User: How does a nanobody grip a surface where small nonpolar side chains and exposed backbone lie among charged residues? My target is a bacteriocin immunity protein from Lacticaseibacillus, possibly a single domain of it.

Target sequence: MKRKESVLSQLPALIADPTTTGPELEILKHAEERRQKGNNEEGIAYEIRTGLQPLAIGQKLSPKVVDFLTQVASQYLGMGNRGNIIF

Starting nanobody: EVQLVESGGGLVQPGGSLTLSCAASGSISGIDAMAWYRQAPGKKRELVAGILGDGVKIYMDSVKGRFTISRDNAKNSVYLQMNSLRAEDTAVYYCTARTRIPGTDGPKAYWGQGTLVTVSS

Computed backbone of the complex, before any changes:
């Protein structure tokens, strides 16, 4: 069985990306710390959505982080009944 | 401007080790992250490892446990210790630096010239 990469495996690249803003970076760094400790990925995904959603409402998310949040919601947060997260 | 000078690439056998070095010079006070990326033939450039200004280290999953990034602040340098090398680690490795200076236009990324790592029997 081939291993499929988690959407959360993108966290290091987003943290390093020069377009990631300071407020985004703080949220993403904490999520990656939890991921490296082996915390539950659904719980991490919920933390990411909760932390980033105020920035999304204020139109302060960088484009790569918007795409990431969409993937996270689709993969982890049971958004099938609610559709994709649209900001 | 920031200048980045990489060294330490070469040919190694599978299971071998290499240490990559990158020295930063120029307007370095605004650097808030340094990182290594790599690009293999026919593939997109990808993050390998990074170290943030606060000392937080990040790694792509496939190198975690094999590669270690470290920083010498006195020399404005970062190092990538690569152990247990595999054929899929063959790539050109690039050092990068990201700057965020308050009151300036957005963040900037600076790139070194690249150093080739070949893992082959």
């Amino acid at each position: 069985m081939k291993r499929k990469e988690s959407v959360l495996s993108q966290l290091p690249a987003l943290i390093a990306d020069p377009t990631t803003t300071g407020p985004e970076l703080e949220i993403l760094k904490h999520a990656e710390e939890r991921r490296q400790k082996g915390n539950n990925e659904e719980g991490i995904a919920y933390e990411i959505r909760t932390g980033l959603q105020p920035l999304a409402i204020g139109q302060k998310l960088s484009p790569k982080v918007v795409d990431f949040l969409t993937q996270v919601a689709s993969q982890y947060l049971g958004m099938g009944n609610r559709g994709n997260i649209i900001f | 401007e920031v200048q980045l000078v990489e060294s330490g690439g070469g040919l190694v056998q599978p299971g071998g080790s290499l240490t990559l070095s990158c020295a930063a010079s120029g307007s370095i006070s605004g650097i808030d992250a340094m990182a290594w990326y790599r690009q293999a033939p026919g593939k997109k450039r990808e993050l390998v490892a990074g170290i943030l200004g606060d000392g937080v280290k990040i790694y792509m999953d496939s190198v975690k446990g094999r590669f270690t990034i470290s920083r010498d602040n006195a020399k404005n340098s970062v190092y990538l210790q690569m152990n247990s090398l595999r054929a899929e680690d063959t790539a050109v490795y690039y050092c990068t630096a990201r700057t965020r200076i308050p009151g300036t236009d957005g963040p900037k990324a600076y790139w070194g010239q690249g150093t080739l790592v070949t893992v082959s029997s």

Reply: It has to cover the nonpolar parts while giving any polar group it buries a partner in place of water. All structures and binding effects here are computational predictions, not experimental measurements. Numbering is sequential along each chain, with no antibody scheme.

At the start, nanobody L47, L52 and I58 together cover the target's helical residues P12, A13, I15, A16 and K29. Nanobody D54 and D61 form salt bridges with target K29 and R35, respectively, and nanobody K64 hydrogen-bonds to target Q36. CDR3 lies along the target loop around P18, with nanobody R98 and R100 bonding to the target's backbone.

User: What does R98→K in the nanobody's CDR3 do?

Reply: Predicted affinity decreases. R98 donates hydrogen bonds to the backbone of target I15, A16 and D17 and rests against P18, whereas the lysine design has no reliable pose. Lysine keeps the charge, but its single amino group probably cannot span several carbonyls as arginine's flat guanidinium does. The starting sequence remains the working design.

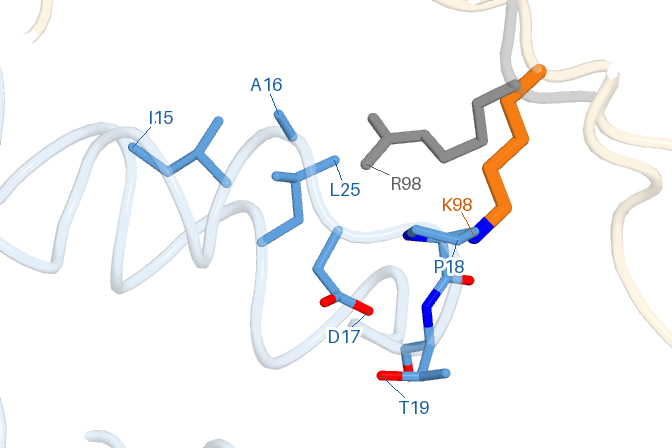
R98→K laid onto the earlier pose, with the old side chain gray, the new one orange, and target residues including I15, A16, D17 and P18 blue. In every panel, a dashed line is a polar contact in that particular model; some don't hold up in repeat predictions, and the text doesn't count them.

User: What about L52→Y together with Y59→I, both in CDR2?

Reply: Predicted affinity decreases sharply, and neither is kept. Nanobody L52 sits against target I15 and K29, while Y59 only grazes target P12. The new design cannot be placed with confidence, so its contacts are unknown. Tyrosine may be too bulky for the leucine's space, but either substitution could be responsible.

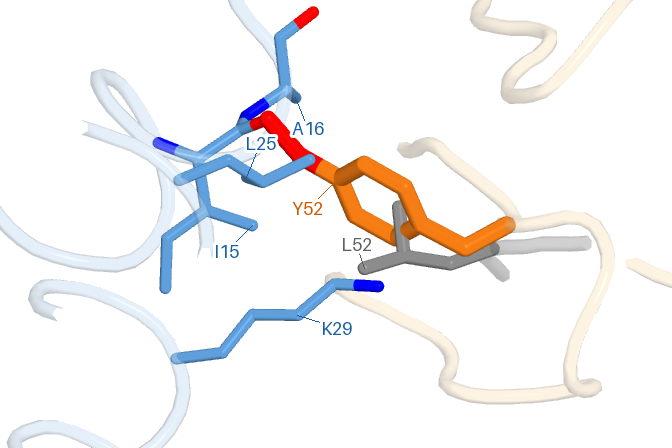
L52→Y beside target I15, A16, L25 and K29.

User: And Y59→R in CDR2 with P107→F in CDR3?

Reply: This pair brings a large increase in predicted affinity. Nanobody R59 trades tyrosine's faint contact with target P12 for a hydrogen bond to target Q36. Where P107 meets only target P18, F107 spreads across P18, T20, T21, G22 and L25. Nearby, nanobody D105 gains a backbone-to-backbone hydrogen bond with target G22 and settles against P23.

There are losses too: nanobody K64 no longer leans on target Q36, and R98 gives up its contacts with target D17 and P18. The aromatic ring's broad coverage plausibly outweighs these, though the two substitutions cannot be credited separately. Both enter the working design.

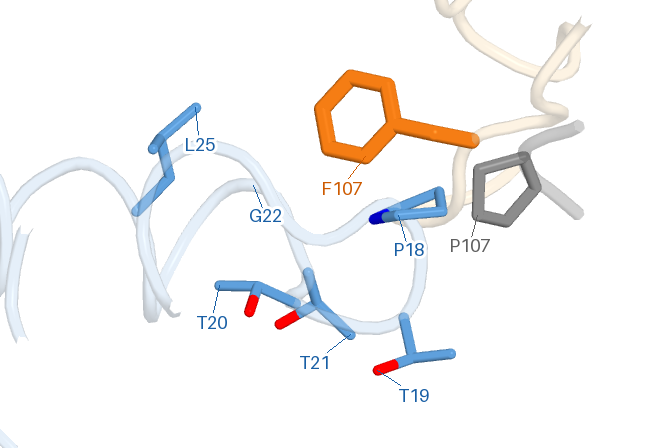
P107→F among target P18, T19, T20, T21, G22 and L25.

User: How does D32→E in CDR1 fare alongside R98→V?

Reply: Predicted affinity decreases greatly, so the pair is dropped. In the working design, D32 just brushes target L25, while R98 lies against L25 and bonds to the backbone of target I15 and A16. No dependable pose emerges afterward. Valine's side chain cannot donate those hydrogen bonds, which is a likely cost, but the longer acid at position 32 may contribute.

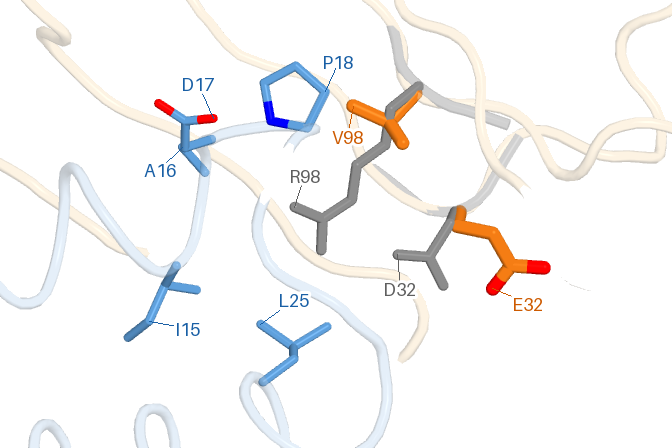
R98→V and D32→E laid onto the earlier pose, near target I15, A16, D17, P18 and L25.

User: What happens with R98→E alone?

Reply: There is a large decrease in predicted affinity, and R98 stays. The model finds no convincing placement for this design. Glutamate would offer a negative charge to the carbonyl oxygens of target I15 and A16, which accept hydrogen bonds from arginine, so attraction presumably gives way to repulsion.

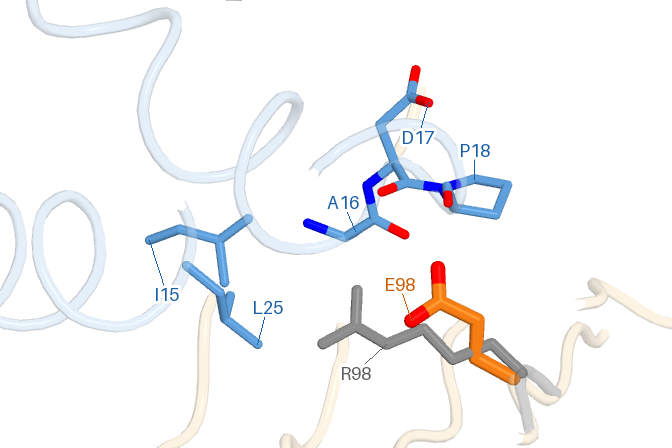
R98→E laid onto the earlier pose, with target I15, A16, D17, P18 and L25.

User: And I58→N in CDR2?

Reply: Predicted affinity decreases steeply, so isoleucine is retained. It covers target P12, I15 and A16, a nonpolar patch on a helix. The asparagine design's pose is uncertain, but its amide would probably have to shed water without finding good hydrogen-bond partners among those side chains.

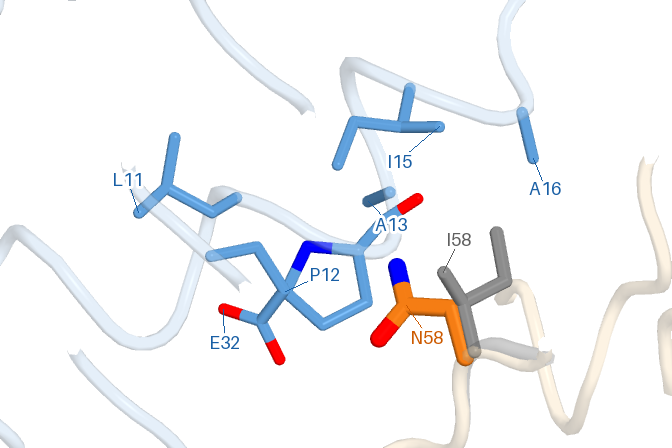
I58→N laid onto the earlier pose, with target residues including P12, A13, I15 and A16.

User: What does V56→M, also in CDR2, change?

Reply: It increases predicted affinity. Valine hardly reaches target E33, whereas methionine lies along target K29, E32 and E33. Those residues have charged tips but hydrocarbon stems, and a long, flexible, nonpolar side chain seems well suited to covering them. Nanobody K57 also gains a hydrogen bond from its backbone to target Q36, although nanobody D54 now sits near the like charge of target E33. M56 joins the working design.

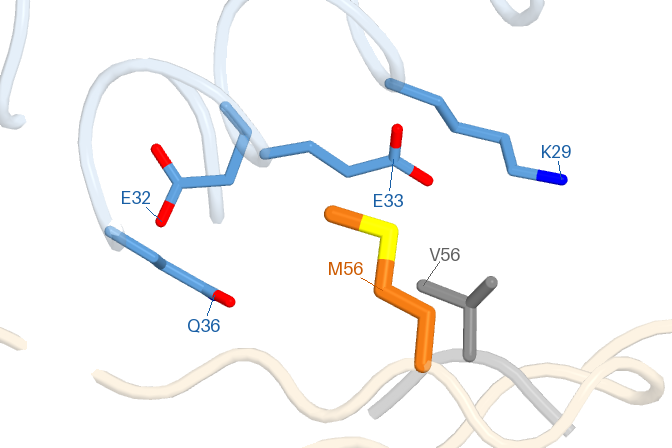
V56→M beside target K29, E32, E33 and Q36.

User: How about D32→V in CDR1?

Reply: Predicted affinity decreases by a wide margin, and D32 is kept. The aspartate only skims target L25, and valine makes no lasting target contact. Nanobody R98 even regains its contacts with target D17 and P18, so the contacts do not explain the loss. The aspartate might help shape the binding loops, but that is conjecture.

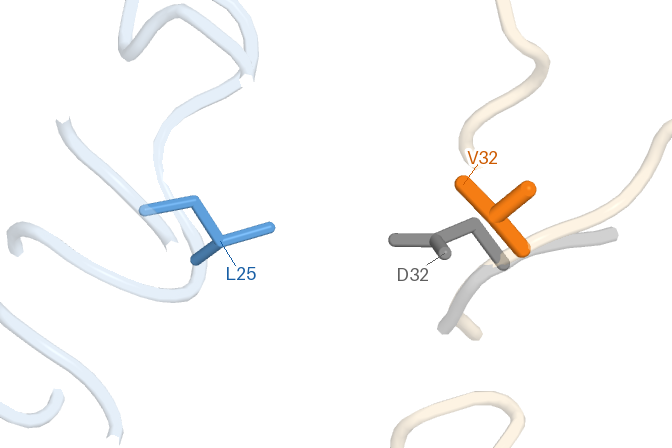
D32→V with target L25.

User: Suppose I58→Y is combined with R100→S in CDR3.

Reply: Predicted affinity is about the same. Tyrosine covers target P12, I15 and A16 just as isoleucine does, suggesting that the patch has room for a ring. Nanobody R100 by now only grazes target G22, and serine holds no steady contact. Nanobody D54 also stops crowding target E33, with no evident net benefit. Neither substitution is carried forward.

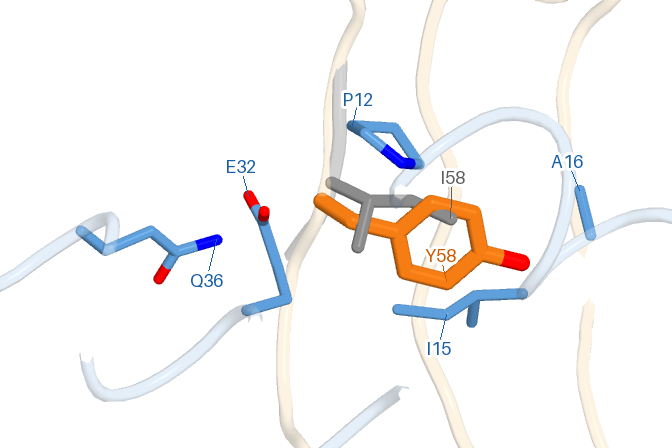
I58→Y near target P12, I15, A16, E32 and Q36.

User: What is the effect of R98→Y?

Reply: A large decrease in predicted affinity follows, leaving the working design as it is. Arginine here bonds to the backbone of target I15, and the tyrosine design yields no trustworthy pose. A hydroxyl can donate a hydrogen bond, but on a rigid, neutral ring it probably cannot reproduce arginine's approach to the backbone.

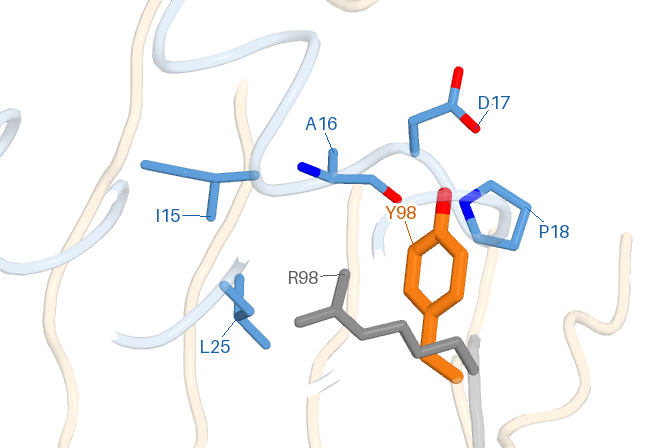
R98→Y laid onto the earlier pose, beside target I15, A16, D17, P18 and L25.

User: And R100→A?

Reply: Predicted affinity holds roughly steady. Arginine's marginal contact with target G22 disappears, and alanine adds nothing persistent. Removing both length and charge so cheaply suggests that this side chain contributes little to the present interface. The working design keeps R100.

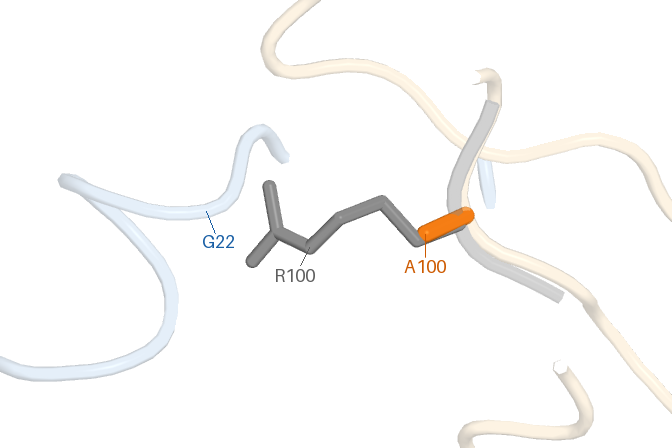
R100→A with target G22.

User: What about I58→V?

Reply: There is no appreciable change in predicted affinity, and I58 stays. Valine, one carbon smaller, still meets target P12 and I15 but loses A16. The close approach of nanobody D54 to target E33 also goes. Taken with tyrosine and asparagine, this suggests that nonpolar surface matters more here than exact size.

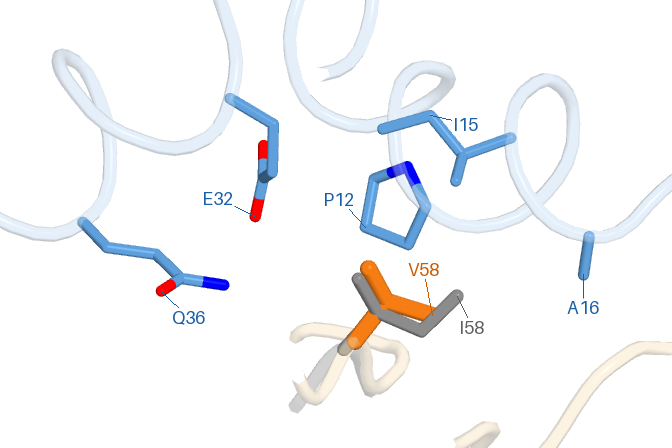
I58→V near target P12, I15, A16, E32 and Q36.

User: How does R100→L compare?

Reply: It leaves predicted affinity essentially unchanged and is not adopted. Arginine's light touch on target G22 is lost, leucine finds no stable partner, and nanobody D54 is again clear of target E33. A nonpolar side chain apparently has nothing useful to cover from this position.

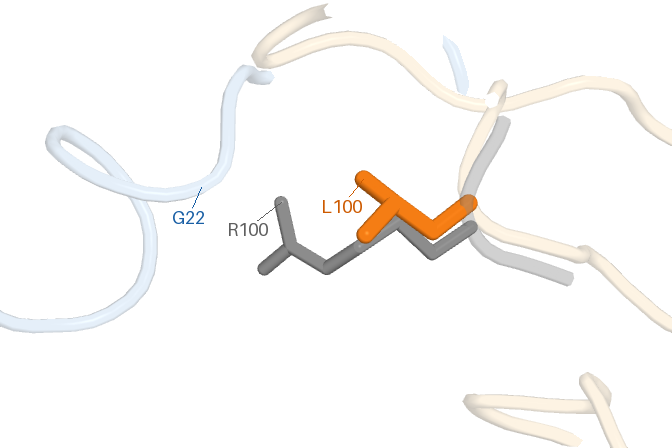
R100→L with target G22.

User: What does D54→R in CDR2 do?

Reply: Predicted affinity stays about level. Aspartate forms a salt bridge with target K29 but also lies near the negative target E33. Arginine engages neither consistently, while nanobody R98 picks up contact with target L25. Losing an attraction and a repulsion together may roughly cancel, and exposed salt bridges are often worth little. D54 remains.

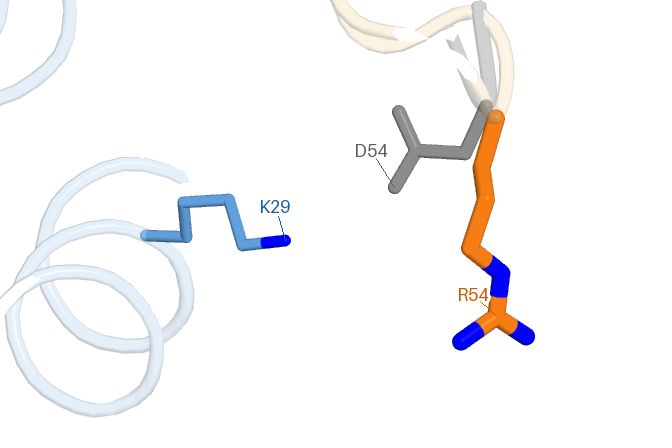
D54→R with target K29.

User: And K57→S, in the same loop?

Reply: Predicted affinity is much as before, so K57 stays. Both lysine and serine hydrogen-bond to target Q36 through their own backbone, which probably explains why exchanging the side chain matters so little.

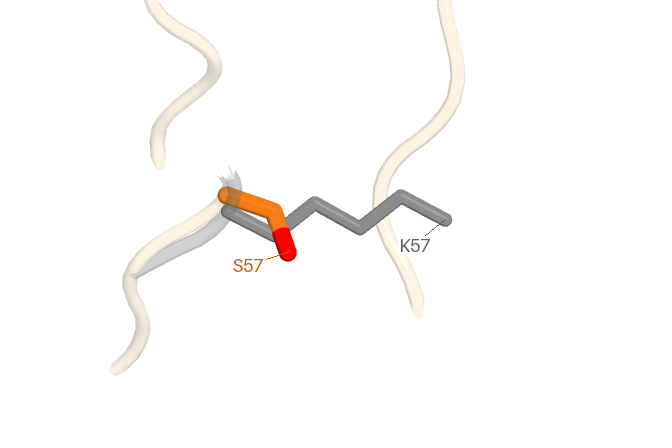
K57→S, with no target residue close enough to be drawn.

User: What happens with A33→L in CDR1?

Reply: Predicted affinity increases. Nanobody A33 has no steady contact with the target, but leucine reaches target A16, which nanobody L47 and I58 also touch. The longer side chain likely shields more of this nonpolar patch from water. L33 becomes part of the working design.

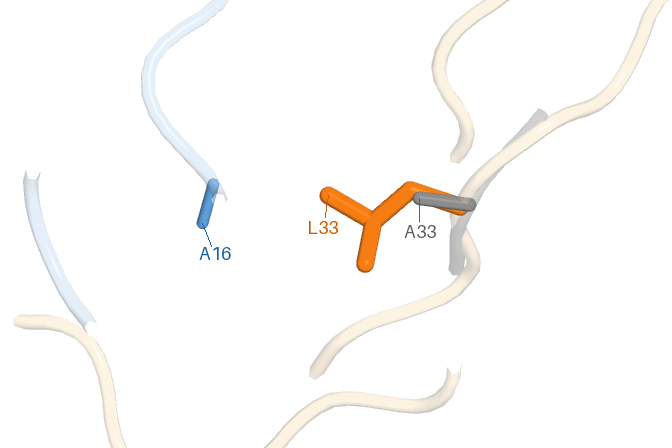
A33→L with target A16.

User: How about R59→L in CDR2?

Reply: Predicted affinity scarcely moves, and R59 is retained. In this working design, arginine no longer shows its hydrogen bond to target Q36 and merely brushes target P12, as does leucine. Nanobody M60 gains contact with target A13, without clear benefit. Arginine therefore seems dispensable here.

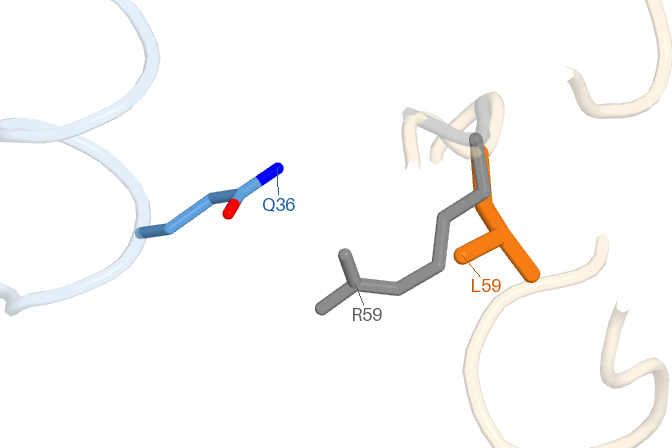
R59→L with target Q36.

User: Which design ranks highest overall?

Reply: The one carrying A33→L, V56→M, Y59→R and P107→F. Its predicted affinity is far above that of the start, and its interface is modelled with confidence.

Final nanobody: EVQLVESGGGLVQPGGSLTLSCAASGSISGIDLMAWYRQAPGKKRELVAGILGDGMKIRMDSVKGRFTISRDNAKNSVYLQMNSLRAEDTAVYYCTARTRIPGTDGFKAYWGQGTLVTVSS

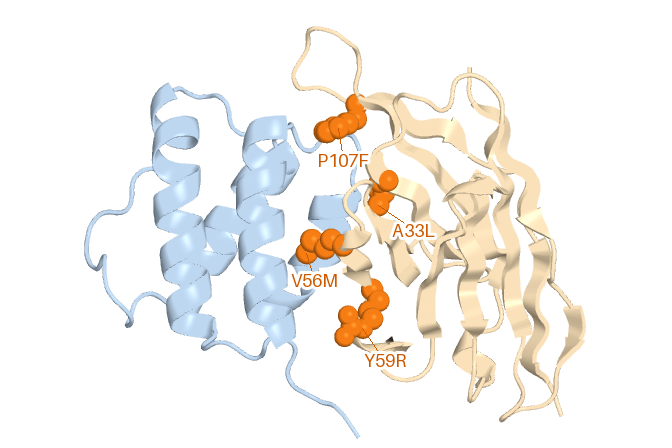
The whole final complex, with the target pale blue, the nanobody pale orange, and the side chains that differ from the start as orange spheres.

User: So what does this target want from a binder?

Reply: The predictions favor broad nonpolar coverage around an arginine that bonds to backbone. That arginine is nanobody R98, facing target I15 and A16, and lysine, glutamate and tyrosine all fall short of it.

Over the target's P12, A13, I15 and A16 patch, the favored design has leucines at nanobody positions 33, 47 and 52, though 47 is never varied, and a hydrophobic side chain at 58. Methionine at 56 suits the stems of target K29, E32 and E33. Phenylalanine at 107 covers the target from P18 toward L25, although its predicted gain is seen only together with R59.

Nanobody positions 54, 57, 59 and 100 tolerate the substitutions tried. The predictions argue against replacing R98, putting a small polar residue such as asparagine at 58, or combining Y52 with I59. They also favor keeping nanobody D32, even though it makes so little contact with the target.